Scientist: The target is a bacteriophage protein from Staphylococcaceae, possibly a single domain: MKVDVKGIKEIEKYLDKKFSKKQMQRITDASLIVAGNKVVELLKKRMTVFEDTGATVDSIKLSEPKNINGTRTVQIHWTGKAGRQYVIHLNEFGRYDRGGNWVNTRGKGVIESALKTGREIYFKEVKRQLERAL

The starting minibinder is: EEEEEDEIIIAPYKGNIVIIFKANPRLIALAVLLKKYVKENGIDKKEFKKAAKEYYKKNKNSSKGKIVLLYLELEEEEEEEEEE

Predicted starting complex, target first:
């Protein structure tokens, strides 16, 4: 027995009628902000182990959503001084060698784990907002 | 081979470290609406879930397969909440 392809097509038509591109962007942006802020919180918590003070953790910020190649995107970045950012880069995320190739370090697992959690929260938030709008 | 999801990118940028969290909500929206479609049309949920699992196994890398997977995940979440 197979899933009814006709049913999926009807749902696509319904989605396009019910939600404008702008409404879908609003849901996407709100969900990205919720998930992104959670990732920021997780990074701050997990990365305190690698700081000598704590100022670098406080500089972790979430950007506003924007389009990148047709996809709504948020950026998590550090707003601290350049020297401090460079130290974090070498210790937490790896470094670029002379050929421009990324060399992974022991800190990548922390970020990757936090982003997996953020993706789960994103999906749940989109679900929640759609259920409210329907 | 290792599969890499393009939803998250880690890159240097102007002396900062940038982590890009991308999203495409259309598939999730379609899975939510598929769940409503099944309920509103009186389709047997157990029979539909069985068919959906078969469809996913044969169509793992398609957009329709991803919609069906997300539908199954939504149904499992609802069933767990009702049992509590």
């Amino acid at each position: 027995m197979k899933v009814d392809v006709k049913g999926i097509k009807e749902i696509e038509k319904y989605l396009d009628k019910k939600f404008s591109k702008k409404q879908m962007q609003r849901i996407t942006d709100a969900s990205l902000i919720v998930a992104g802020n959670k990732v920021v919180e997780l990074l701050k918590k997990r990365m305190t182990v690698f700081e000598d003070t704590g100022a670098t953790v406080d500089s972790i910020k979430l950007s506003e959503p924007k389009n990148i190649n047709g996809t709504r995107t948020v950026q998590i970045h550090w707003t601290g001084k350049a020297g401090r950012q460079y130290v974090i880069h070498l210790n937490e995320f790896g470094r670029y060698d002379r050929g421009g190739n990324w060399v992974n370090t022991r800190g990548k697992g922390v970020i990757e784990s936090a982003l997996k959690t953020g993706r789960e929260i994103y999906f749940k938030e989109v679900k929640r907002q759609l259920e409210r709008a329907l | 081979e290792e599969e890499e999801e393009d939803e998250i990118i880690i890159a240097p940028y102007k002396g900062n470290i940038v982590i890009i969290f991308k999203a495409n909500p259309r598939l999730i929206a379609l899975a939510v609406l598929l769940k409503k479609y099944v309920k509103e049309n009186g389709i047997d949920k157990k029979e539909f879930k069985k068919a959906a699992k078969e469809y996913y196994k044969k169509n793992k890398n398609s957009s329709k397969g991803k919609i069906v997977l997300l539908y199954l995940e939504l149904e499992e979440e609802e069933e767990e909440e009702e049992e509590e």

Colleague: All structures and binding outcomes here are computed predictions, not measurements.

Scientist: How would binding shift if the binder took on I20→S + L34→H + K36→R?

Colleague: It is predicted to weaken, so the starting design stays the parent. Binder L34 rests against target I11, and I20 grazes the target's T73–Q75 strand. Polar replacements may suit these spots poorly, but the variant cannot be placed reliably enough to tell.

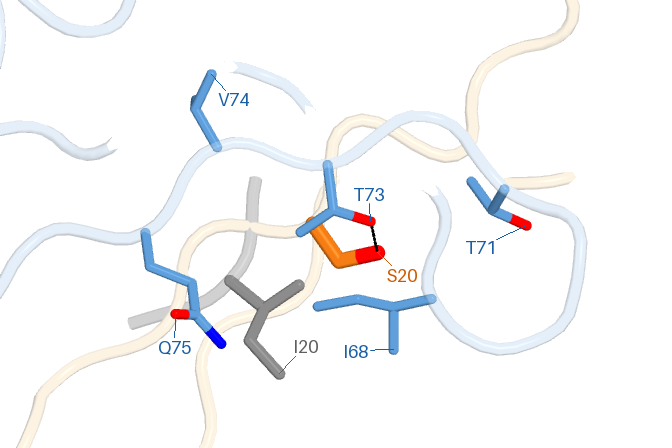
Binder I20→S beside target T73, V74 and Q75, with the old side chain gray, the new orange and target residues blue. Each close-up shows one of several predicted models, with close polar atoms joined by dashes; the text goes by what most predictions agree on, which may be fewer bonds.

Scientist: Is I17→L + K22→L + A29→V + Y37→L predicted to strengthen or weaken binding?

Colleague: To weaken it, so the parent stays. Binder I17 meets target W78, I88 and H89, while binder Y37 hydrogen-bonds to target E10, which a leucine side chain cannot do. Without a dependable new pose, the cause remains open.

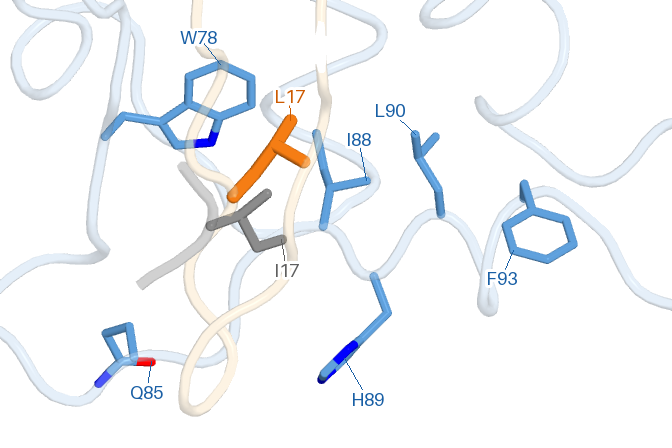
Binder I17→L near target W78, I88 and H89.

Scientist: If we make I10→F + A23→W + L34→V + Y37→F, do we lose affinity?

Colleague: Yes, predicted affinity falls, and these mutations are dropped. Binder loop residue A23 lies against target Y122 and shares a backbone hydrogen bond with target R72. Tryptophan might crowd that spot, though the new arrangement is uncertain.

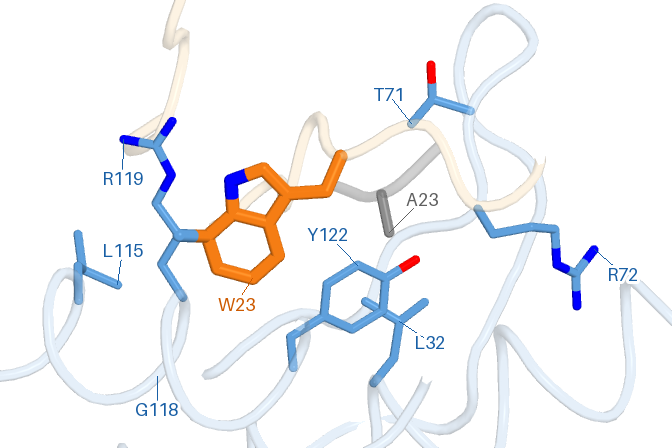
Binder A23→W near target R72, R119 and Y122.

Scientist: Does E3→H + I8→F + K36→R tend to improve or spoil binding?

Colleague: It improves predicted binding, and this design becomes the parent. Binder F8 keeps the contact with target L115, offering a broader hydrophobic face. On the binder's first helix, R36 hydrogen-bonds to the backbone of target L134, which lysine merely leans on. Binder position 3 has no stable contact either way. Elsewhere, binder E7 gains a salt bridge to target R119. No single mutation can take the credit.

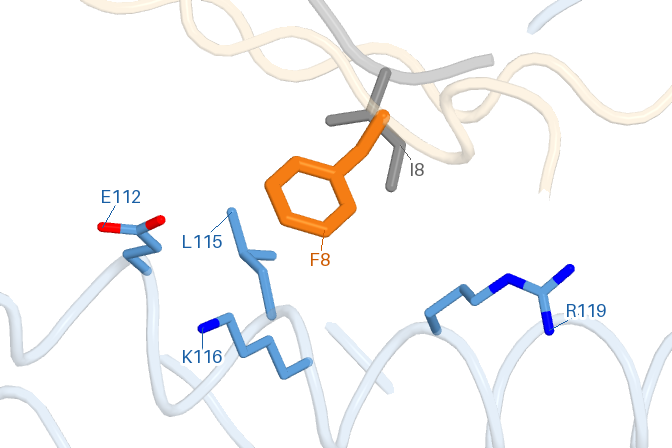
Binder I8→F near target L115 and R119.

Scientist: Is complex formation favoured or disfavoured by N16→D + N59→F + L74→A?

Colleague: Favoured in the prediction, making this the parent. Binder residue 16 switches its hydrogen bond from the backbone of target W78 to target H77, and binder I17 gains a backbone bond with W78, suggesting better strand pairing. Binder F59 only brushes target V3, and A74 largely gives up leucine's contact with target K127.

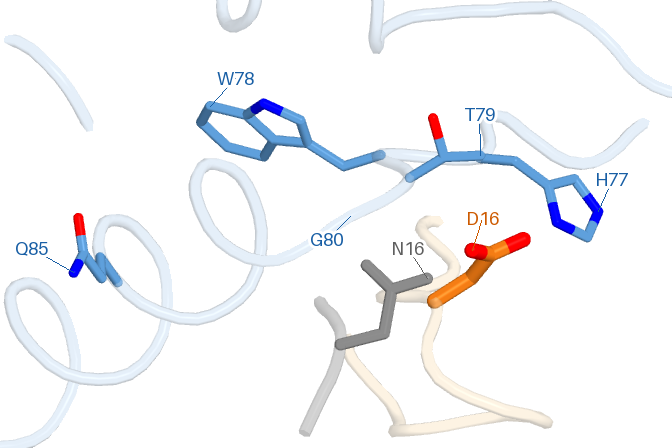
Binder N16→D near target H77, W78 and T79.

Scientist: How would binding respond to F8→W + K22→A + L30→I?

Colleague: It is expected to weaken greatly, so the parent holds. Binder W8 still meets target L115, and K22 has little contact to lose. Binder I30 keeps target I11 and E12 but loses L15, so leucine's shape may fit this helix better.

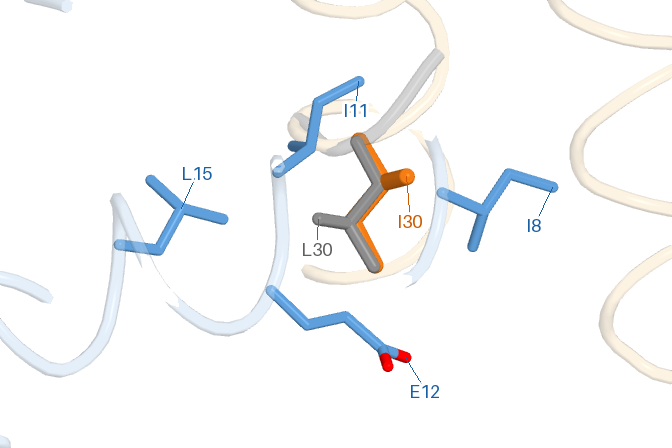
Binder L30→I near target I11, E12 and L15.

Scientist: Should R26→A + A52→D + K64→Y strengthen or weaken binding?

Colleague: Predicted binding weakens sharply, and the design is set aside. Alanine cannot keep binder R26's salt bridge to target D16. The other mutations put a charge near hydrophobic target V5 and a ring by target I8. Any could hurt, and no trustworthy pose separates them.

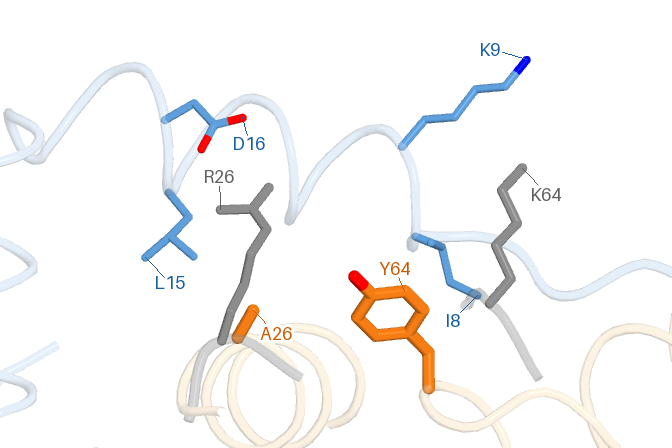
Binder K64→Y + R26→A, laid onto the parent's pose, near target I8 and D16.

Scientist: Do we lose affinity with E7→N + A23→I + I28→L + Y55→F?

Colleague: No, predicted affinity rises, and this becomes the parent. Binder N7 hydrogen-bonds to target R119, which the parent's glutamate only skims. Binder I23 reaches target R119 as well as Y122 and F123, while binder L28 adds target F123 to V126, K127 and L130. Binder F55 keeps target V5 but loses V3 and D4. Fuller coverage of the target's last helix plausibly explains the gain.

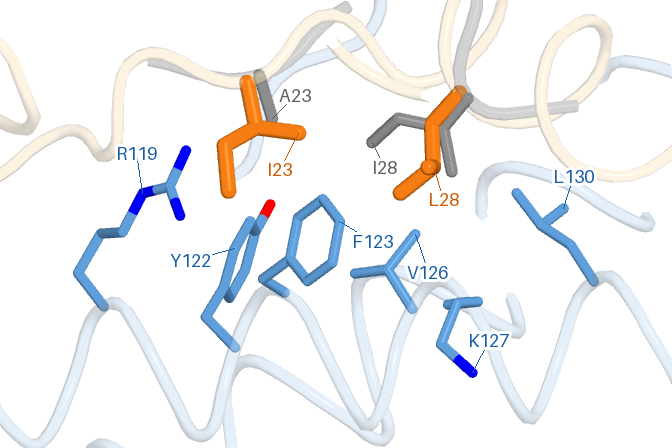
Binder I28→L + A23→I near target R119, Y122, F123 and V126.

Scientist: Does E5→D + K64→R + A74→I improve or spoil binding?

Colleague: Neither, in the prediction, so the parent stays. Binder D5 no longer sits near the like charge of target E112, and binder I74 keeps alanine's partners. Binder R64 gains a salt bridge to target E12 but approaches the target's positive K9, so the effects may cancel.

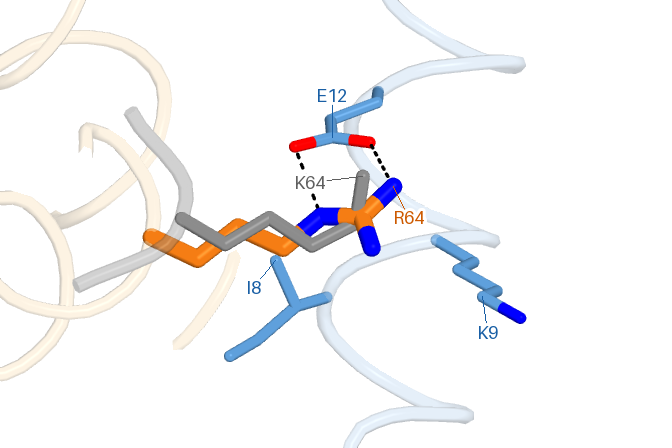
Binder K64→R near target I8, K9 and E12.

Scientist: Does I17→P + I20→V + L28→I favour or disfavour the complex?

Colleague: It is predicted to disfavour it, and is not kept. Binder positions 20 and 28 retain their partners. Proline, lacking a backbone NH, loses binder I17's hydrogen bond with target W78, and binder D16 releases target H77. Frayed strand pairing is a likely contributor.

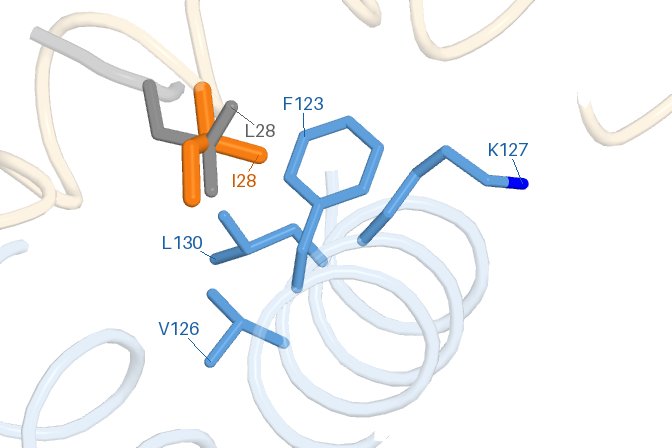
Binder L28→I near target F123, V126, K127 and L130.

Scientist: How would binding shift with I10→L + Y13→E + A29→F?

Colleague: Modelled binding drops steeply, leaving the parent in place. Binder position 10 loses target L115, and position 13 stays out of contact. Binder F29 touches target L15, M24, I27, V126 and L130, far more than alanine does, but the binder shifts and loses its bond to target H77. The ring may act as a wedge.

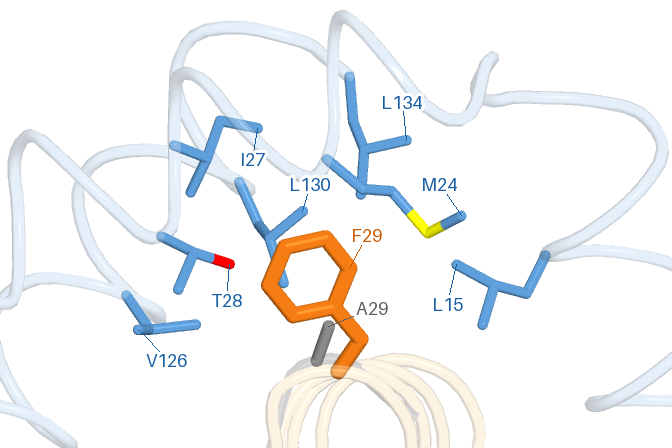
Binder A29→F among target L15, M24, I27, V126 and L130.

Scientist: Is F8→L + I10→K + R36→E expected to strengthen or weaken binding?

Colleague: To weaken it greatly, so the parent stands. No reliable pose emerges. Binder F8 and I10 both cover target L115, where less bulk and a new charge may fit poorly. Binder E36 also cannot donate arginine's hydrogen bond to the backbone of target L134.

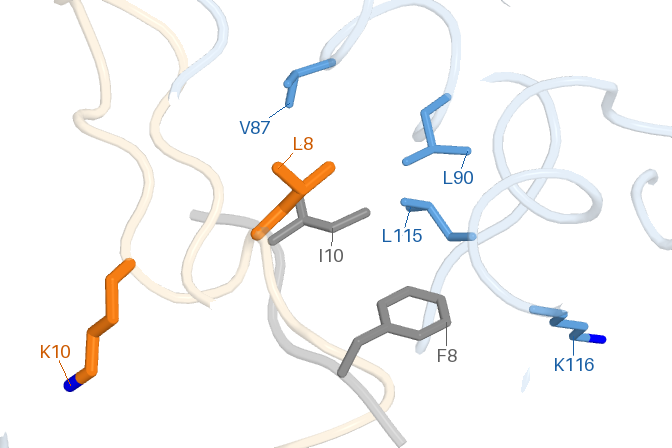
Binder F8→L + I10→K, laid onto the parent's pose, near target L90 and L115.

Scientist: If we make E5→N + L30→F + A51→V, does affinity fall?

Colleague: Yes, computed affinity falls a long way, and the mutations are dropped. Binder L30 nestles among target I11, E12 and L15, and binder A51 against target V3. Larger residues may overfill these sites, though the variant's placement is unresolved.

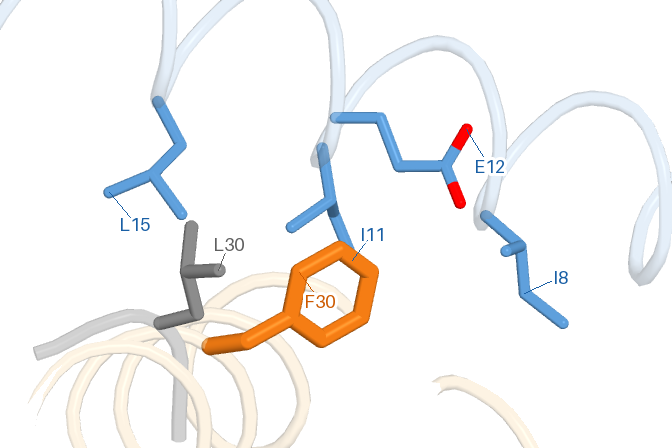
Binder L30→F near target I8, I11, E12 and L15.

Scientist: Does I20→R + L33→F + R36→M tend to help or spoil binding?

Colleague: It spoils predicted binding badly, so the parent remains. Binder I20 lies across target T73 and Q75, and binder L33 between target I11, Y14, L15 and L134. Extra bulk may disturb both, and methionine cannot replace binder R36's hydrogen bond. There is no credible new pose to check this against.

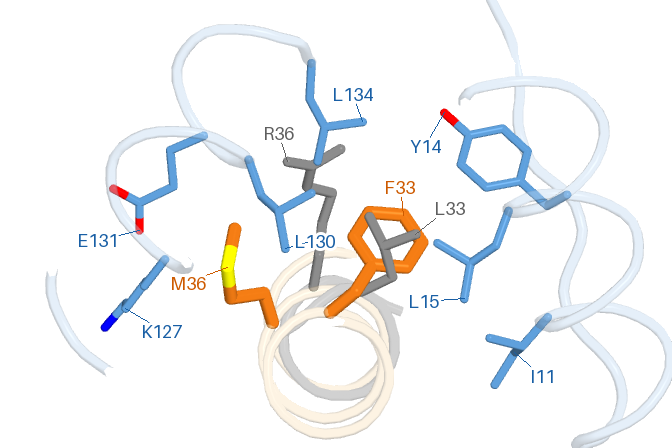
Binder L33→F + R36→M near target I11, Y14, L15 and L134.

Scientist: Is complex formation favoured or disfavoured by E1→W + H3→R + E5→Y + F21→P?

Colleague: Disfavoured in the prediction, so the parent is unchanged. Binder W1 gains target Q85 and H89, binder R3 gains target F93, and binder Y5 rests on target E112 and L115. However, binder F21 spans target V39, L115, G118, R119 and Y122, and proline keeps only Y122. That loss may outweigh the additions.

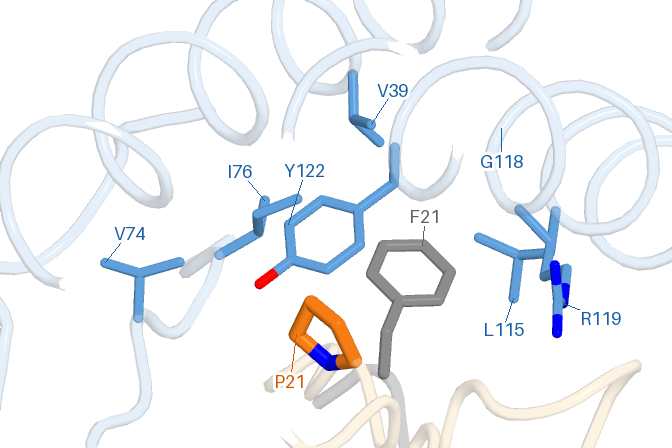
Binder F21→P near target V39, L115, G118, R119 and Y122.

Scientist: How would binding change with H3→S + F21→L + A74→V?

Colleague: It is predicted to weaken greatly, and the parent stays. Binder position 3 still lacks stable contacts, and V74 keeps alanine's partners. Binder L21 retains target Y122 but turns toward target V74 and I76, gaining a backbone bond with the former, while the binder's bonds to target H77 and W78 disappear. Phenylalanine may help seat the whole strand.

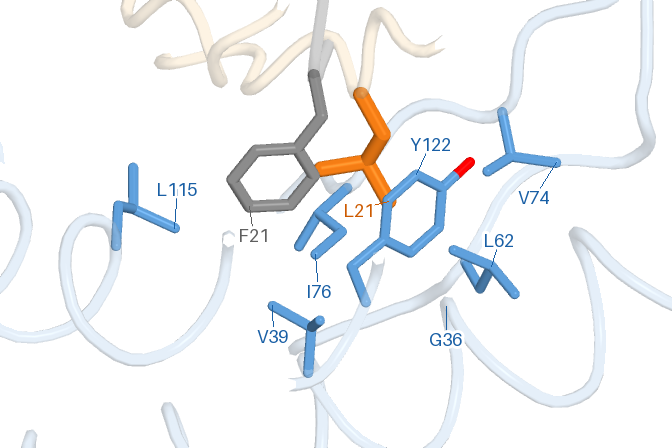
Binder F21→L near target V39, V74, I76 and Y122.

Scientist: Which design is best overall?

Colleague: The one combining E3→H + I8→F + K36→R, then N16→D + N59→F + L74→A, then E7→N + A23→I + I28→L + Y55→F. It is predicted to bind far better than the start, with a confidently modelled interface: EEHEEDNFIIAPYKGDIVIIFKINPRLLALAVLLKRYVKENGIDKKEFKKAAKEFYKKFKNSSKGKIVLLYLEAEEEEEEEEEE

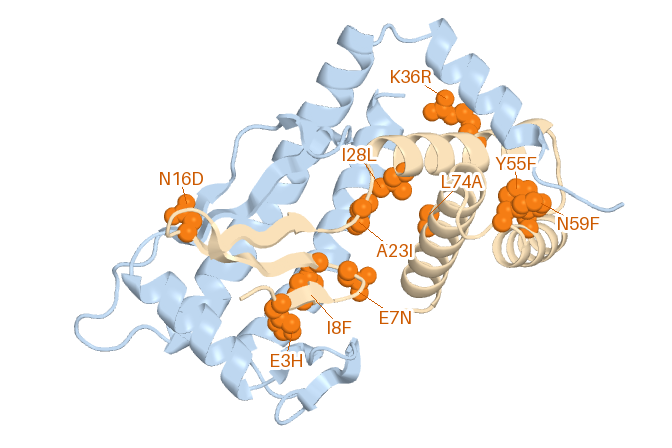
The final complex, with the target pale blue, the binder pale orange and side chains that differ from the start as orange spheres.

Scientist: What does this target want from a binder?

Colleague: The predictions favour a strand paired with target I76 and W78, carrying binder D16 toward target H77 and hydrophobic residues at binder positions 17–20. Along the target's last helix, they favour hydrophobic binder F8, I10, F21, I23 and L28, with binder N7 and R36 supplying hydrogen bonds and glutamates meeting target R119, K127 and R128. Binder leucines 30 and 33 suit target I11 and L15, beside the salt bridge from binder R26 to target D16.

Because the mutations come in groups, individual preferences are inferences. Still, the predictions argue against proline in the pairing strand, shrinking binder F21, removing the binder's arginines at 26 or 36, and aromatic bulk at binder positions 29, 30 or 33.